Side-chain swaps in a minibinder against a Lucilia cuprina Kunitz-domain protein

The starting design is a 68-residue minibinder that lays two helices against the strands and neighbouring loops of its target, a BPTI/Kunitz inhibitor domain-containing protein from Lucilia cuprina.

Target sequence: MKVIHIISLIVVLFATYSSGQRCLGGPVTSVCAGDPNIGQTGANCVARILWFYNTAIRQCRRMLYLGCGGNDNRWCSYIDCKLGCRRGRL

Starting design: GPNPEDEAFDEALYAEFVRELDEAAKKAGKKPSPKHYQDGFELMESAKSDEEARARMRKFIREFVEAQ

From the binder's first helix, Tyr14 rests against the target's Ile49, Phe17 against Leu64, and Val18 against Ala47 and Leu64. From the second, Phe41 covers the target's Ile49, Arg62, Met63 and Leu64, while Pro34 meets Ile38 and Tyr37 meets Thr41 and Leu66. The binder's Asp10 and Glu45 form salt bridges with the target's Arg62, and Glu11 forms one with Arg48.

Every structure and every statement about binding here is a prediction from modelling, not a measurement. Each variant is built on and compared with the reference, the best design up to that point.

(1) The Asp10Glu form of the binder is predicted to grip the target far less tightly. The longer acid still forms a salt bridge with the target's Arg62, so the contacts do not explain the loss. The extra methylene may fit this part of the first helix poorly. The starting design remains the reference.

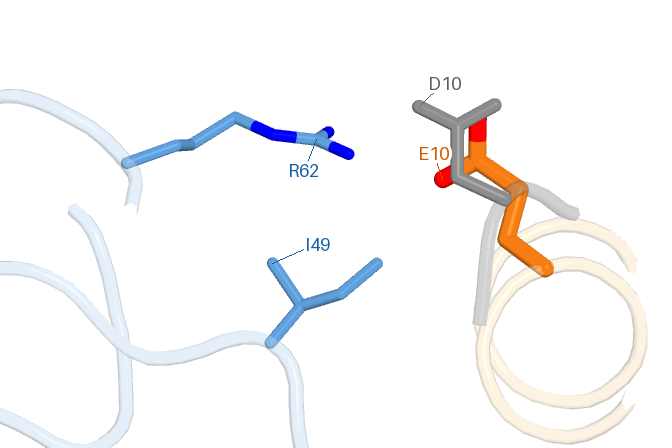
Asp10Glu beside the target's Ile49 and Arg62, with the old side chain in gray, the new one in orange and target residues in blue. Each close-up shows one of several predicted models, with close polar atoms joined by dashes; some don't hold up in repeat predictions, and the text doesn't count them.

(2) Following Asp10Ser + Tyr14Arg, the binder is expected to bind much more weakly. The swaps remove the charge that pairs with the target's Arg62 and the ring that lies against Ile49. The variant has no reliable pose from which to read new contacts, and this comparison cannot divide the loss between the swaps. Neither is kept.

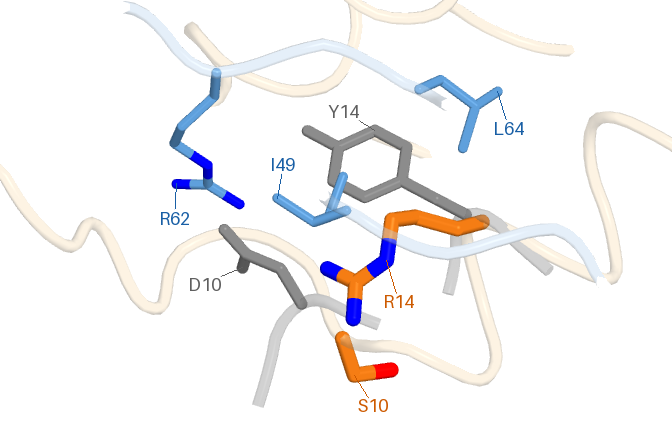
Asp10Ser + Tyr14Arg with the target's Ile49, Arg62 and Leu64.

(3) With Phe41Val, modelled binding drops. Where phenylalanine spans the target's Ile49, Arg62, Met63 and Leu64, valine reaches only Leu64, and the binder's Phe17 also loses touch with that leucine. A short, branched side chain probably cannot cover this broad, largely nonpolar strand surface. Phe41 stays.

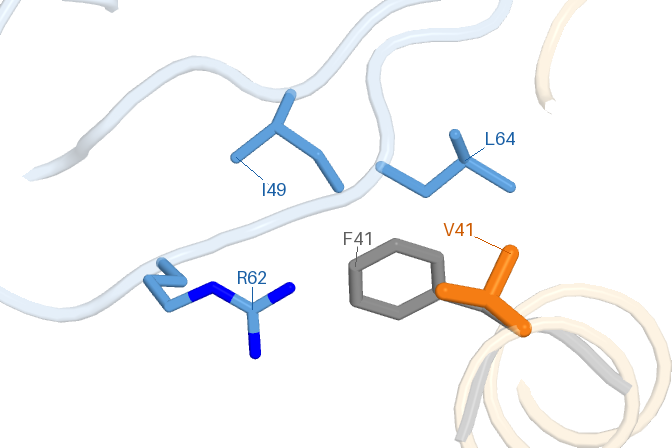
Phe41Val with the target's Ile49, Arg62 and Leu64, the old binder laid onto the new pose.

(4) Once Tyr14Arg is made alone, the predicted interaction is severely undermined. The ring against the target's Ile49 is gone, and again no dependable pose emerges, so this swap could by itself account for the outcome of variant 2. A flexible cation is plausibly a poor partner for a hydrophobic residue near the target's own Arg48 and Arg62. The reference is unchanged.

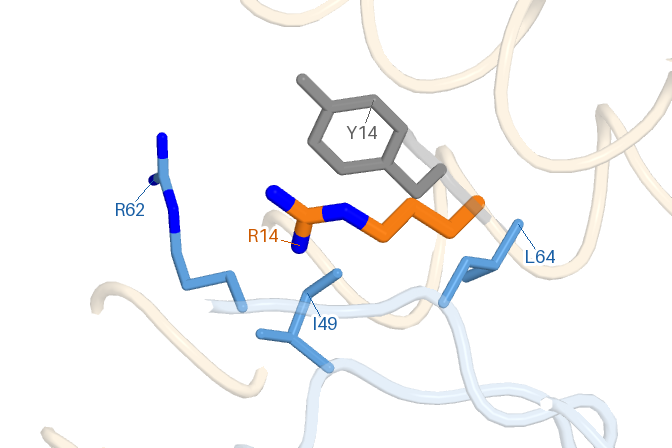
Tyr14Arg with the target's Ile49, Arg62 and Leu64.

(5) The Tyr37Phe variant is predicted to bind the target better, and becomes the reference. The ring lies against the target's Thr41 and Leu66 with or without its hydroxyl, so the contacts at this position do not explain the gain. A less polar ring may simply sit more comfortably beside the leucine.

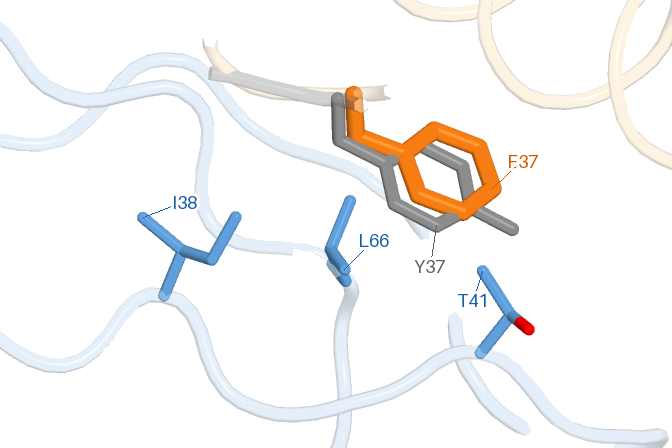
Tyr37Phe with the target's Ile38, Thr41 and Leu66.

(6) The Glu11Ala form has a far looser computed grip on the target. In the new reference, Glu11 touches the target's Arg48 and Ile49, pairs with the Arg48 charge and hydrogen-bonds to the Ile49 backbone. Alanine keeps no lasting contact, and the binder's Asp22 also loses its hydrogen bond and packing with the target's Thr41. A methyl group seems unable to replace this polar anchor, and Glu11 stays.

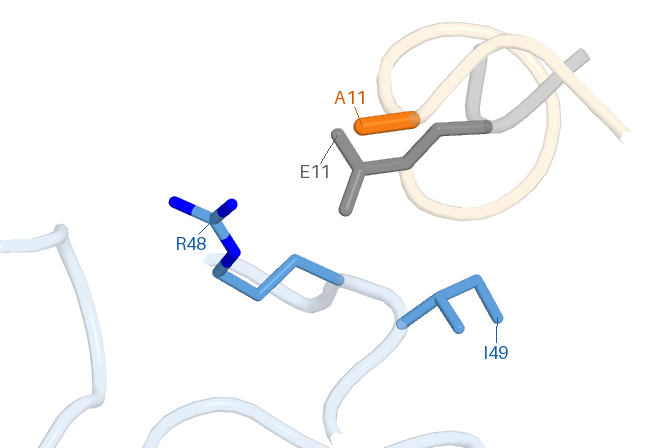
Glu11Ala with the target's Arg48 and Ile49.

(7) Following Phe41Leu, predicted binding is much weaker. The reference ring covers the target's Ile49, Met63 and Leu64, whereas the leucine variant cannot be placed with confidence. Together with the valine result, this suggests that the site needs a flat aromatic face as well as hydrophobicity. Why leucine costs more than the smaller valine did is unclear. The swap is discarded.

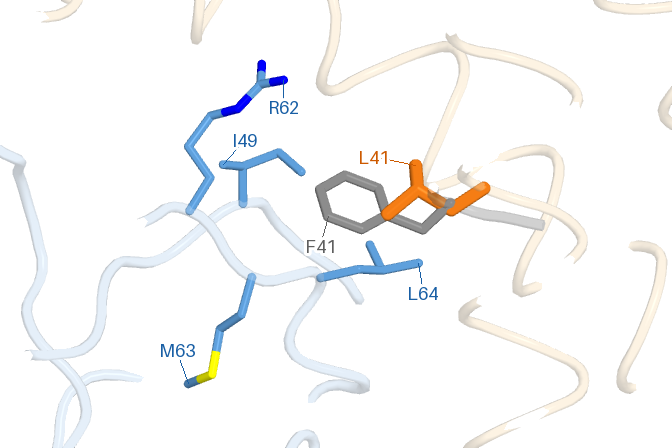
Phe41Leu with the target's Ile49, Arg62, Met63 and Leu64.

(8) With Glu11Val, binding falls steeply in the model, and no trustworthy pose is found. Like alanine, valine can neither pair with the target's Arg48 nor offer a side-chain hydrogen bond to the Ile49 backbone. Added nonpolar bulk apparently does not compensate, and branching close to the backbone may also strain the helix. The reference stands.

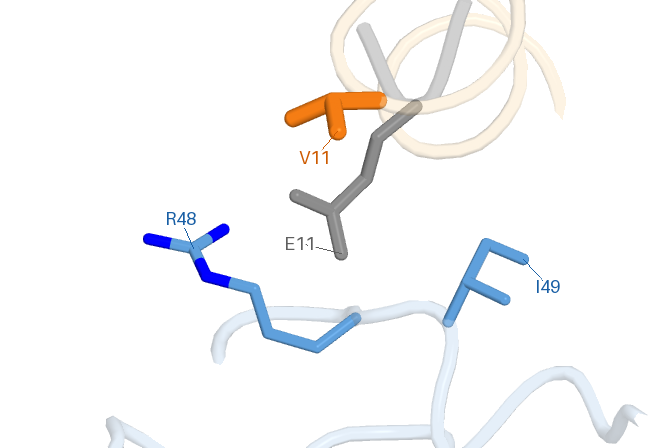
Glu11Val with the target's Arg48 and Ile49.

(9) Once Phe17Leu + Glu45Lys is made, the predicted interaction is about as strong as in the reference. Leu17 loses steady contact with the target's Leu64, and Lys45 puts a positive charge near Arg62 in place of a salt bridge. The pose shifts: the binder's Tyr14 gains the target's Ala47 and Arg48 and a hydrogen bond to the Leu64 backbone, while Val18 leaves Leu64 and Phe41 leaves Met63. The gains may offset the losses. Neither swap is carried forward.

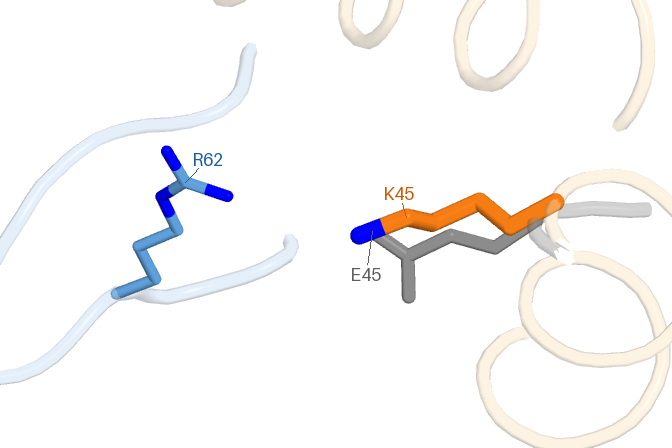
Glu45Lys with the target's Arg62, the old binder laid onto the new pose.

(10) The Glu11Asn + Phe37Tyr variant is expected to bind better, and becomes the reference. Asn11 gives up the salt bridge but still lies against the target's Arg48 and hydrogen-bonds to the Ile49 backbone, while Tyr37 keeps Thr41 and Leu66. The binder's Pro2, Tyr14 and Gln38 gain the target's Arg62, Leu64 and Ile38, respectively, and Pro34 draws back from Ile38. With Tyr37 restored, this design differs from the start only by Glu11Asn, which isolates that swap as beneficial. The backbone hydrogen bond therefore seems to matter more than the charge.

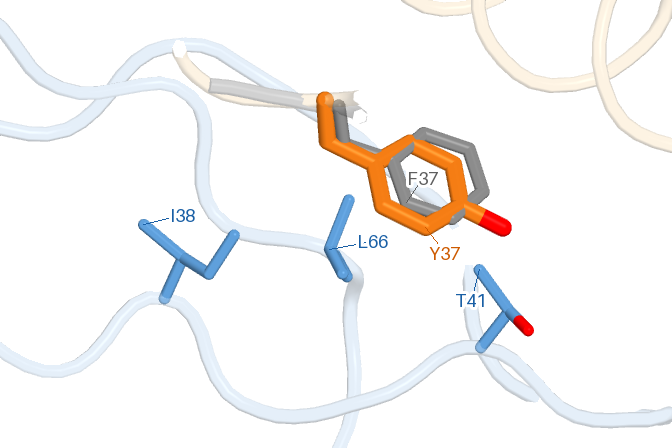
Phe37Tyr with the target's Ile38, Thr41 and Leu66.

(11) The Glu7Gly + Tyr14His form is predicted to grip about as tightly as the reference. Glu7 only grazes the target's Arg48, Trp51, Cys76 and Ser77, so glycine has little contact to lose. His14 keeps the target's Ile49 but not Leu64, and the binder's Pro2 leaves Arg62. A smaller ring appears adequate at position 14, at least in this pairing. The reference is retained.

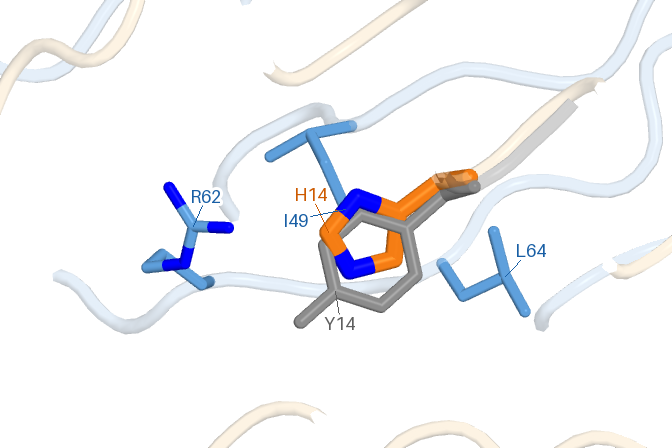
Tyr14His with the target's Ile49, Arg62 and Leu64.

(12) Following Asn11Leu, computed binding is far weaker. Leucine still touches the target's Arg48 but cannot hydrogen-bond to the Ile49 backbone. The pose shifts, with the binder's Tyr37 gaining the target's Ile38 while Pro2, Phe17 and Val18 lose Arg62, Leu64 and Ala47, respectively. As with alanine and valine, the missing hydrogen bond is the likely cause, since it may hold the first helix in register. Asn11 stays.

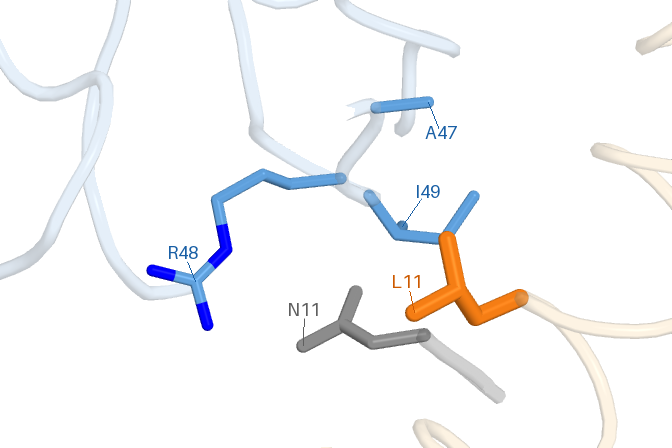
Asn11Leu with the target's Ala47, Arg48 and Ile49.

(13) With Phe17His, predicted binding drops sharply. Histidine does not hold the target's Leu64, and the binder's Val18 loses it too. The binder's Gln38 leaves the target's Ile38, and Pro2 moves from Arg62 to Tyr78. Leu17 also lost the Leu64 contact in variant 9 without an overall penalty, so the polarity of histidine may be the problem here, perhaps disturbing nearby hydrophobic packing. Phe17 is kept.

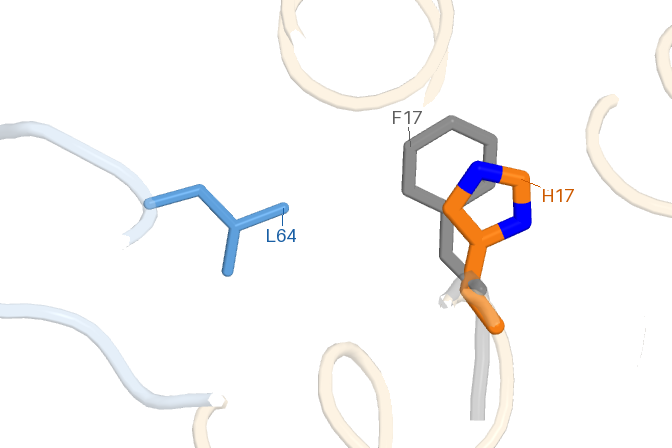
Phe17His with the target's Leu64.

(14) Once Ala15Gly + Val18Ile is made, the modelled interaction is greatly weakened. Gly15 loses alanine's faint contact with the target's Ala47, and Ile18 keeps Leu64 but also loses Ala47. The binder's Asn11 and Pro2 come away from the target's Arg48 and Arg62, respectively. Glycine may loosen the helix, or isoleucine may crowd the site, but the effects cannot be separated. Both swaps are set aside.

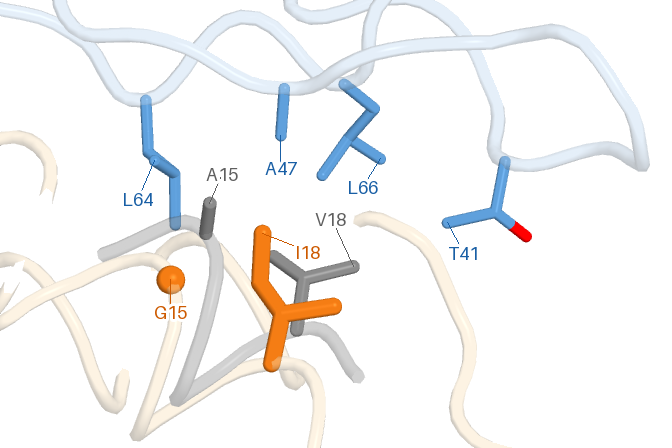
Ala15Gly + Val18Ile with the target's Thr41, Ala47, Leu64 and Leu66.

(15) The Pro34Gln variant is predicted to bind better, and becomes the reference. Proline only brushes the target's Ile38, whereas glutamine lies against it and hydrogen-bonds to Asn37 and the Gly39 backbone. The binder's Pro2 loses the target's Arg62. A longer side chain ending in an amide probably suits this loop because it provides both nonpolar contact and partners for the exposed polar groups.

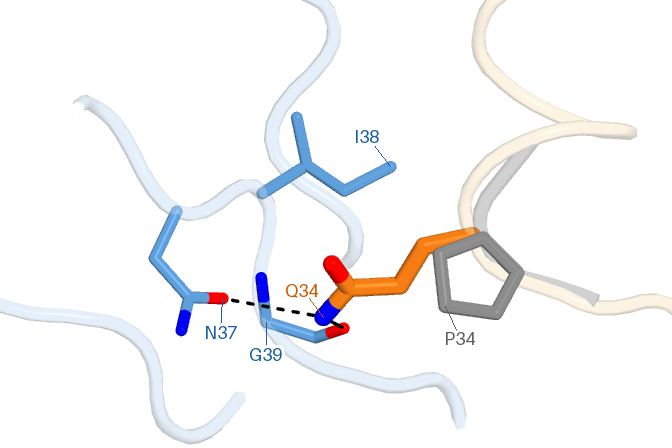
Pro34Gln with the target's Asn37, Ile38 and Gly39.

(16) The Phe41Arg form is expected to grip less tightly. Arginine keeps the target's Ile49 and Leu64 but not Arg62 or Met63. The binder also loses the Asp10 salt bridge and the Gln34 hydrogen bonds, although its Glu5, Val18 and Asp22 gain the target's Tyr78, Leu66 and Thr41, respectively. The long chain probably replaces only part of the ring's surface, while bringing like charge near Arg62. Phe41 stays.

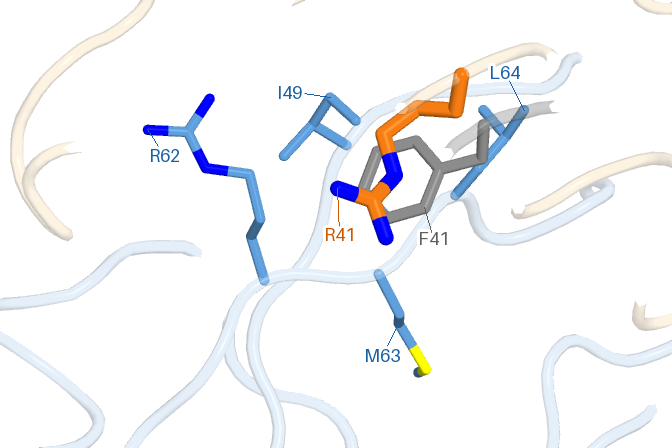
Phe41Arg with the target's Ile49, Arg62, Met63 and Leu64.

(17) Following Asp10Trp, the binder is predicted to bind more weakly. Tryptophan forfeits the salt bridge to the target's Arg62 and finds no stable contact of its own. The binder's Phe41 also leaves Arg62, while Asp22 gains a hydrogen bond to the target's Thr41. Because glutamate kept the bridge and cost more in variant 1, aspartate's compact fit probably matters along with its charge. The reference is unchanged.

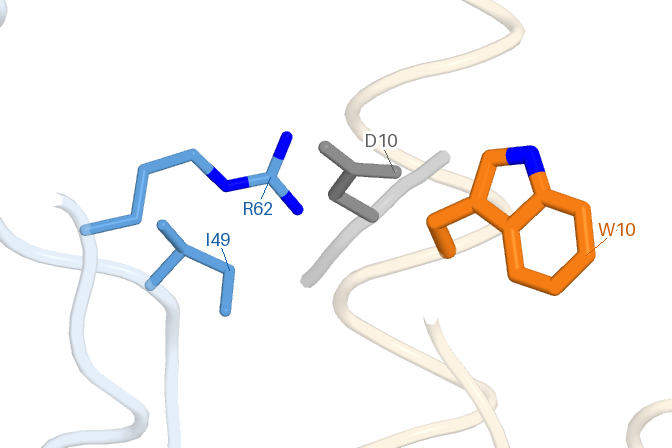
Asp10Trp with the target's Ile49 and Arg62.

(18) With Asp10Ala + Tyr14Asp, binding falls far in the model, and the pose is too uncertain to interpret. The swaps remove the salt bridge to the target's Arg62 and replace the ring against Ile49 and Leu64 with a small charged group. Either could be costly, given the earlier single swaps at these positions. Neither is kept.

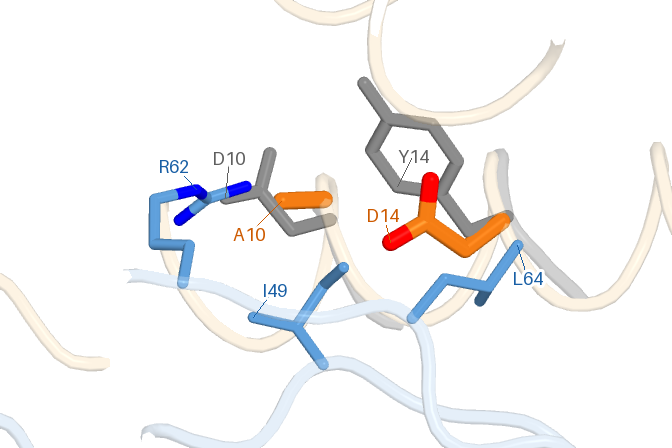
Asp10Ala + Tyr14Asp with the target's Ile49, Arg62 and Leu64, the variant laid onto the earlier design's pose.

The best design overall is variant 15, which differs from the start by Glu11Asn + Pro34Gln. It is predicted to bind far better than the starting design, and its interface is modelled with confidence.

Final design: GPNPEDEAFDNALYAEFVRELDEAAKKAGKKPSQKHYQDGFELMESAKSDEEARARMRKFIREFVEAQ

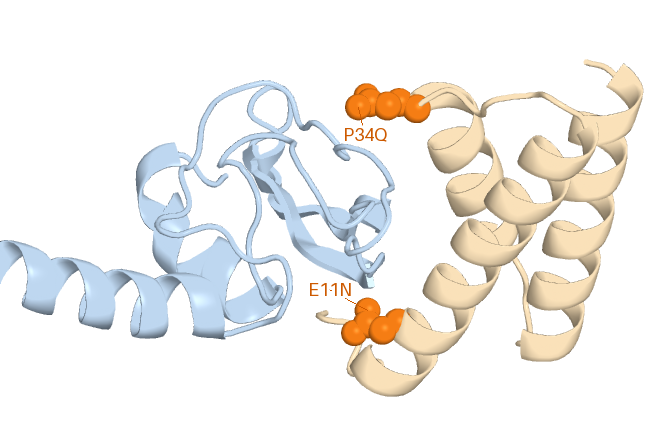
The whole final complex, with the target in pale blue, the binder in pale orange and the side chains that differ from the start as orange spheres.

The predictions favor a hydrophobic centre over the target's Ile49, Met63 and Leu64. The binder supplies it with phenylalanine at 41, a ring at 14 (tyrosine, or possibly histidine), a nonpolar residue at 17, and Val18 beside Ala15. Either tyrosine or phenylalanine at 37 covers the target's Thr41 and Leu66, with phenylalanine ahead in the only direct comparison.

Around this centre, the predictions favor well-fitted polar side chains: aspartate at 10 for the target's Arg62, asparagine at 11 for the Ile49 backbone, and glutamine at 34 for the loop from Asn37 to Gly39. The binder's Glu7 and Glu45 pair with the target's Arg48 and Arg62 in the final model, but each was replaced in a double swap without net loss. The changes to avoid, by these predictions, are nonpolar residues at 11, charged ones at 14, histidine at 17, Ala15Gly combined with Val18Ile, larger side chains at 10, and loss of the aromatic ring at 41.